# Reshaping a nanobody against a bacterial glycosyl hydrolase

A histidine on a surface loop of the target, a bacterial glycosyl hydrolase family 32 N-terminal domain-containing protein, meets both CDR1 and CDR2 of the starting nanobody. The surrounding site mixes hydrophobic and charged side chains.

Target sequence: MISWARYEGNPVVKVRPGGYDAEFCSDGKVFRDGDHWVMIYFGVGQGGAHIMAAFSRDLLHWTSHPEPLYKAGGHPRGLDKTYAHKVSLVYDPARDTLFMYYCAVGDQGRGICLLTDKPVPALHGGP

Starting nanobody: QVQLQESGGGLVQAGGSLRLSCAASGNHSGIVEMGWYRQAPGKEREFVAGIISRFLRIYADSVKGRFTISRDNAKNTVYLQMNSLKPEDTAVYYCAVYPFPDHSPDAATIYWGQGTQVTVSS

All structures and binding changes here come from a model's assessment of each interface, not from experiment. Numbering runs sequentially along each chain, without an antibody numbering scheme. Each variant is compared with the parent sequence, the best design so far.

## 1. Ile52→Val + Tyr98→Glu + His103→Asp

The binder's Ile52 (CDR2) rests against target His65. In CDR3, Tyr98 lies on target Phe55, and His103 grazes target Asp58 and His61.

Predicted binding is reduced, and the model cannot place the nanobody reliably. Adding acids beside an aromatic ring and an aspartate may be costly, but no single change can be blamed.

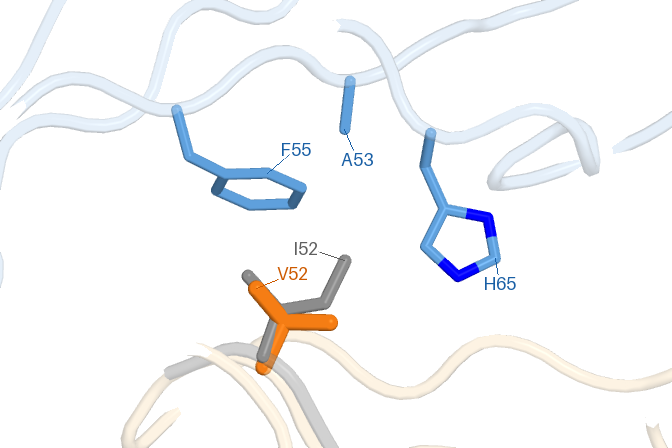
Binder Ile52→Val near target Ala53, Phe55 and His65, with the old side chain gray, the new one orange and target residues blue. In every panel, a dashed line is a polar contact in that particular model; some don't hold up in repeat predictions, and the text doesn't count them.

## 2. Ile52→Lys

The binder's Ile52, which contacts target His65, becomes long and positively charged.

This is computed to be unfavorable. No dependable binding arrangement emerges, perhaps because lysine brings a charge into a spot suited to nonpolar packing.

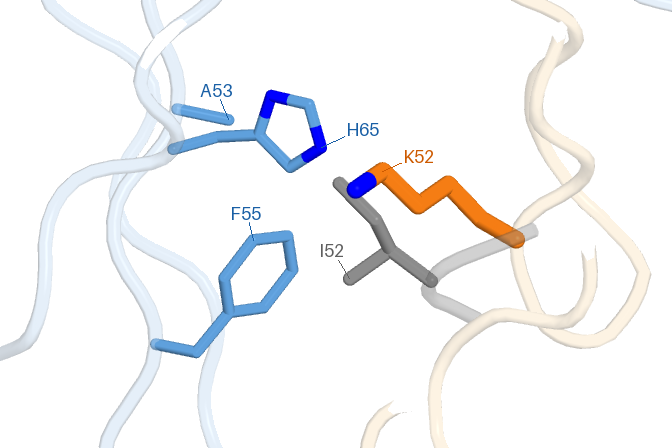
Binder Ile52→Lys beside target Ala53, Phe55 and His65.

## 3. Ser53→His + Leu56→Trp + Ile58→Val

In the binder's CDR2, Ser53 hydrogen-bonds to target Asp33, Leu56 touches target Val38 and Leu69, and Ile58 lies against target His65, Glu67 and Leu69.

The combination reduces predicted binding and leaves the docking uncertain. The larger rings might crowd the interface, or valine might offer too little surface.

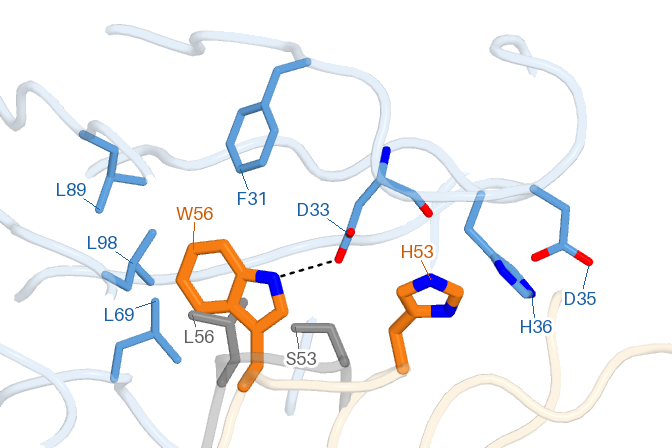
Binder Leu56→Trp and Ser53→His among target residues including Phe31, Asp33, His36, Leu69 and Leu98.

## 4. Ile52→Gly

Glycine removes the binder side chain that leans on target His65.

Predicted binding is reduced, with no convincing placement of the nanobody. The change probably leaves a gap and may loosen CDR2.

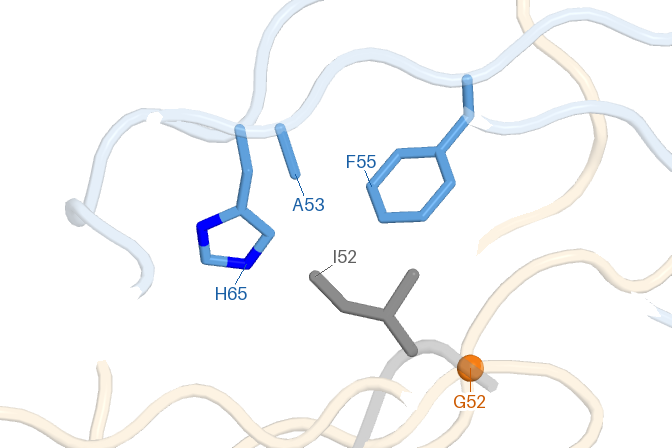
Binder Ile52→Gly next to target Ala53, Phe55 and His65.

## 5. Glu33→Ser

The binder's Glu33, in CDR1, forms a hydrogen bond with target His65.

Predicted binding is improved, and Ser33 enters the parent sequence. Serine only brushes His65, but binder Tyr98 now reaches target Pro66, and binder Pro101 meets target His61 and Trp62. A short, neutral side chain may let the surfaces settle together, outweighing the lost bond.

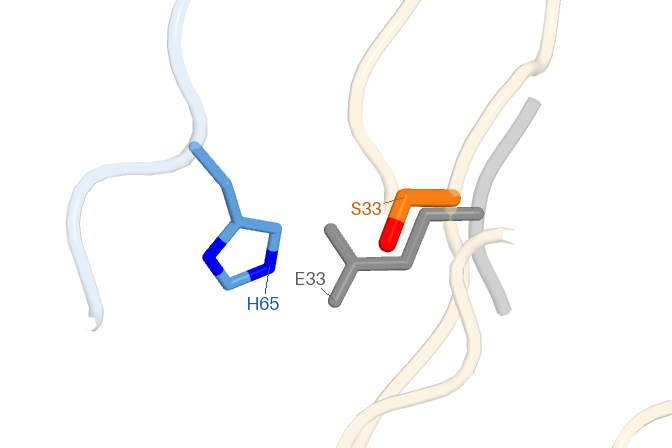
Binder Glu33→Ser beside target His65.

## 6. Ser29→Asp + Arg54→Tyr + Tyr98→Arg

The binder's Ser29 (CDR1) makes a backbone hydrogen bond to target Arg57. Its Arg54 (CDR2) forms a salt bridge with target Asp96, and its Tyr98 contacts target Phe55 and Pro66.

Together these are computed to be strongly unfavorable, and the model finds no trustworthy complex. Tyrosine cannot replace the salt bridge, and arginine gives up an aromatic ring; either loss could matter.

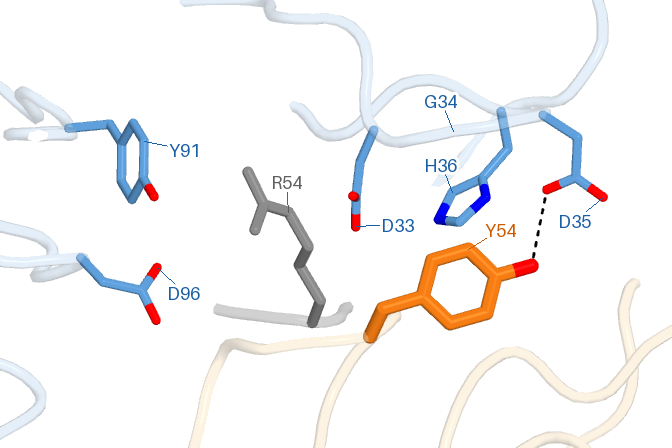
Binder Arg54→Tyr near target Asp33, Asp35, His36, Tyr91 and Asp96.

## 7. Ile52→Val

Valine, now on its own, shortens the binder's isoleucine against target His65 by one carbon.

Predicted binding is essentially unchanged, so the parent sequence stays. Val52 touches target Phe55, His65 and Leu69, while binder Arg54 loses its bridge to target Asp96. Unlike lysine or glycine, valine preserves a branched, nonpolar surface, which seems sufficient here.

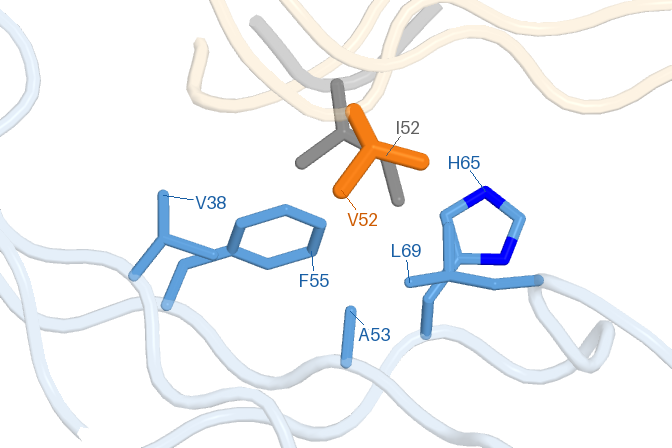
Binder Ile52→Val with target Val38, Ala53, Phe55, His65 and Leu69.

## 8. Ser29→Asp

This change is made alone at the binder serine that shares a backbone hydrogen bond with target Arg57.

It makes little difference to predicted binding and is not kept. Asp29 retains the bond, as befits a main-chain contact. The drop in variant 6 therefore probably involves the changes at binder positions 54 or 98.

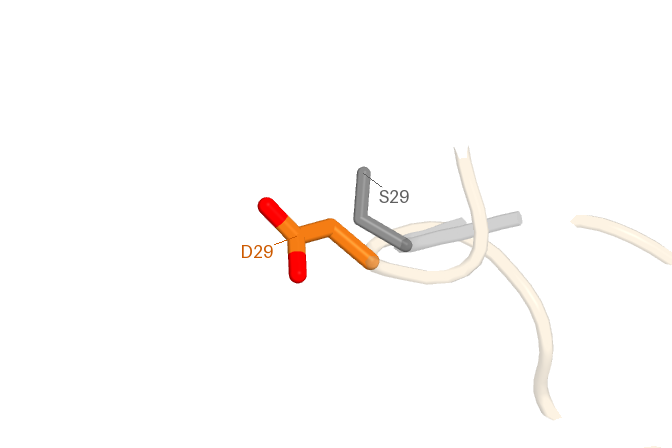
Binder Ser29→Asp, with no target residue near enough to draw.

## 9. Val32→Ser + Phe100→Leu + Asp102→Gly

The binder's Val32 (CDR1) sits against target His36 and Phe55. In CDR3, Phe100 contacts target His36, Ser56 and Arg57, while Asp102 skims target His61.

Predicted binding stays about level, and the parent sequence is retained. Ser32 still meets target Phe55, Leu100 covers the phenylalanine's partners plus target Phe55, and Gly102 makes no lasting contact. These positions appear tolerant, although opposing effects could cancel.

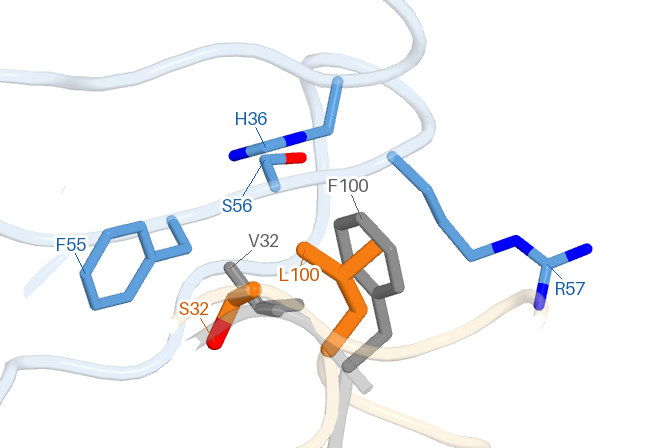
Binder Phe100→Leu and Val32→Ser near target His36, Phe55, Ser56 and Arg57.

## 10. Leu56→Phe

In the parent sequence, the binder's Leu56 rests on target Leu69.

The change is computed to be favorable and is carried forward. Phe56 extends from Leu69 to target Phe31, Ile40 and Leu98, suggesting that the ring fills a hydrophobic patch more completely. Hydrogen bonds also appear from binder Ser33 to target His65 and from framework Tyr37 to target Glu67.

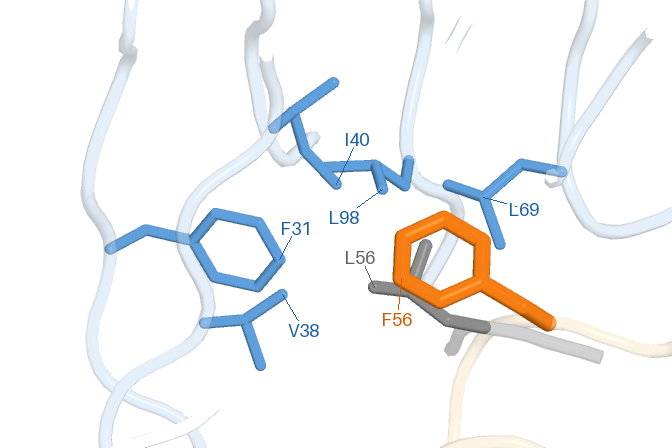
Binder Leu56→Phe amid target Phe31, Val38, Ile40, Leu69 and Leu98.

## 11. Tyr98→Glu

The binder's Tyr98 now lies against target His65 and Pro66.

With glutamate there, predicted binding is reduced. Glu98 contacts target Thr63 instead, and the hydrogen bonds from binder Ser33 and Tyr37 disappear. A flexible acid is probably a poor substitute for a flat ring against this loop.

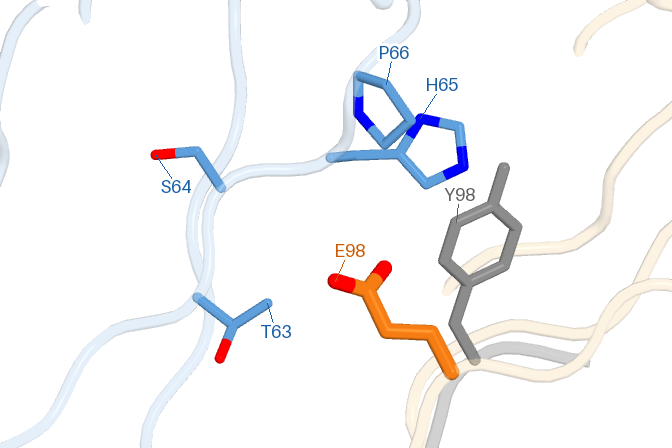
Binder Tyr98→Glu along target Thr63, Ser64, His65 and Pro66.

## 12. Ile52→Tyr + Phe56→Met + Pro101→Ser

The binder's Ile52 touches target His65, Phe56 occupies the hydrophobic patch, and Pro101 in CDR3 contacts target Thr63.

Predicted binding is greatly reduced. Yet Tyr52 hydrogen-bonds to target His65, Met56 keeps the patch contacts and adds target Val38, and Ser101 gains a backbone hydrogen bond to target Thr63. Binder Arg54 and Phe55 lose some packing, but the contacts do not explain so large a drop.

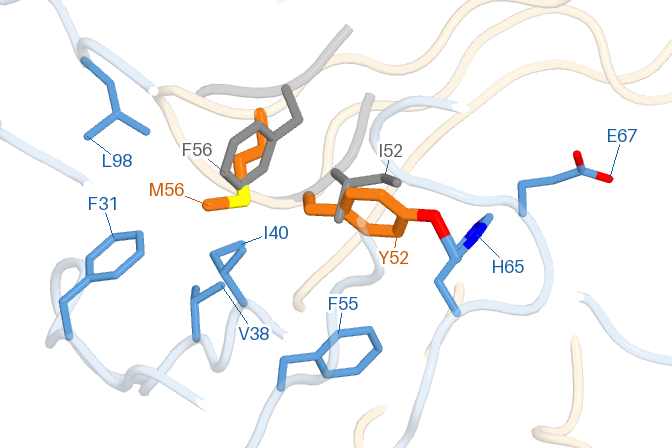
Binder Phe56→Met and Ile52→Tyr with target residues including Phe31, Ile40, Phe55, His65 and Leu98.

## 13. Ile52→Val + Ser53→Gly + Tyr98→Trp

The binder's Ile52 and Tyr98 both touch target His65, with Tyr98 also on Pro66. Binder Ser53 hydrogen-bonds to target Asp33 and His36.

Predicted binding is about the same, so none of these changes is adopted. Val52 meets target Phe55 and His65, Gly53 loses the serine's bonds, and Trp98 contacts only target Pro66. Binder Arg54 also parts from target Asp96. Gains and losses may offset each other.

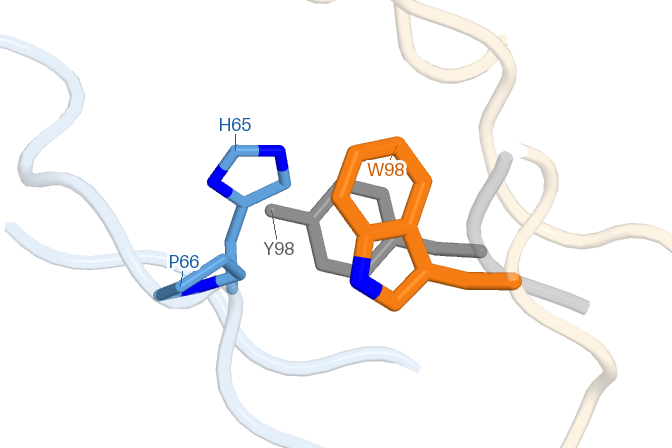
Binder Tyr98→Trp beside target His65 and Pro66.

## 14. Ser53→Gly + Tyr98→Trp + Phe100→His

The binder's Ser53, bonded to target Asp33 and His36, and Tyr98, on target His65 and Pro66, change as before. Ile52 stays, while Phe100, which touches target His36, Phe55 and Arg57, becomes histidine.

Predicted binding is improved, making this the parent sequence. Trp98 spreads across target Phe55, Thr63, Ser64, His65 and Pro66. Gly53 only grazes target Asp33, His100 has no persistent contact, and binder Arg54 gains a hydrogen bond to target Tyr91. Given variant 13, keeping Ile52 or replacing Phe100 may help the tryptophan settle.

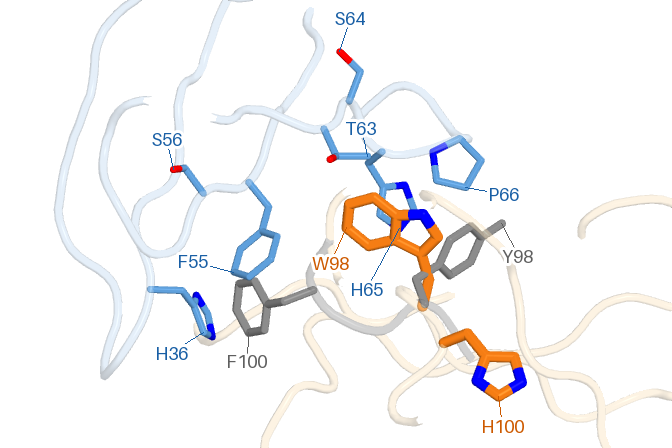
Binder Tyr98→Trp and Phe100→His near target His36, Phe55, Ser56 and Thr63 through Pro66.

## 15. Trp98→Tyr

The binder's Trp98, spanning target Phe55 and Thr63 through Pro66, reverts to tyrosine.

The reversal is computed to be unfavorable. Tyr98 keeps the same partners and even hydrogen-bonds to the backbone of target Ser64. Tryptophan thus contributes in this setting, perhaps through its broader ring surface, which the contacts alone do not reveal.

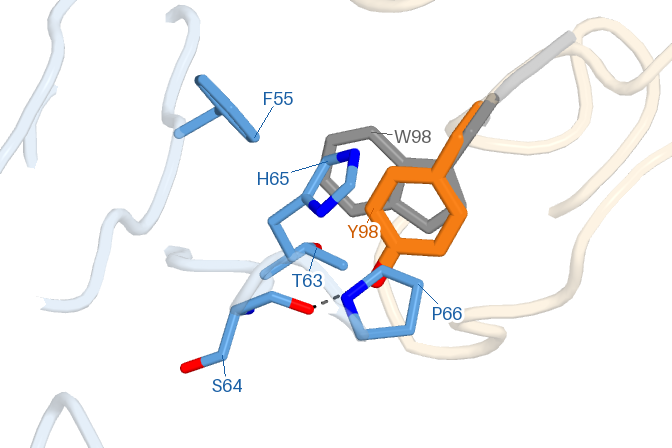
Binder Trp98→Tyr against target Phe55 and Thr63 through Pro66.

## The resulting design

Variant 14 is the best overall, carrying Glu33→Ser + Ser53→Gly + Leu56→Phe + Tyr98→Trp + Phe100→His. Its predicted binding is greatly improved over the start, though the modelled interface is only moderately confident.

Final nanobody: QVQLQESGGGLVQAGGSLRLSCAASGNHSGIVSMGWYRQAPGKEREFVAGIIGRFFRIYADSVKGRFTISRDNAKNTVYLQMNSLKPEDTAVYYCAVWPHPDHSPDAATIYWGQGTQVTVSS

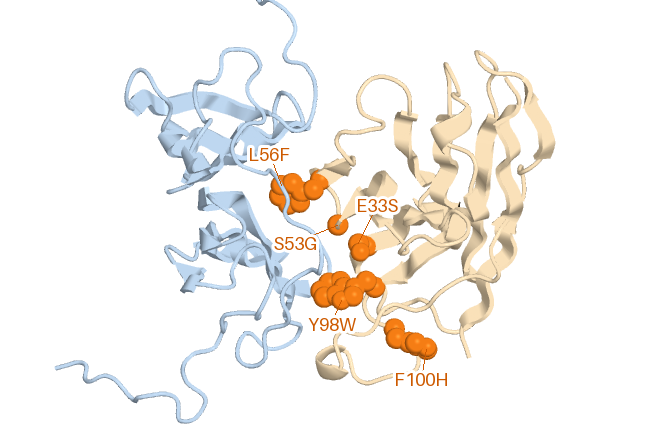
The final complex, with the target pale blue, the binder pale orange and side chains that differ from the start as orange spheres.

## What this target wants

The predictions favor two aromatic anchors on the binder: phenylalanine at 56, against target Phe31, Ile40, Leu69 and Leu98, and tryptophan at 98, across target Phe55 and the His65 loop. Beside target His65, they favor serine over glutamate at binder position 33, and isoleucine or valine at 52.

The modelled interface also uses binder Arg54 against target Asp33, Tyr91 and Asp96, binder Phe55 against target Phe31, Tyr91 and Leu98, and binder Ile58 against target Glu67 and Leu69. Framework Tyr37 and Asp61 pair with target Glu67 and Lys71, respectively. None of these is tested alone.

The predictions disfavor lysine or glycine at binder position 52 and glutamate at 98. Overall, they appear to reward well-fitted nonpolar surface more consistently than added hydrogen bonds.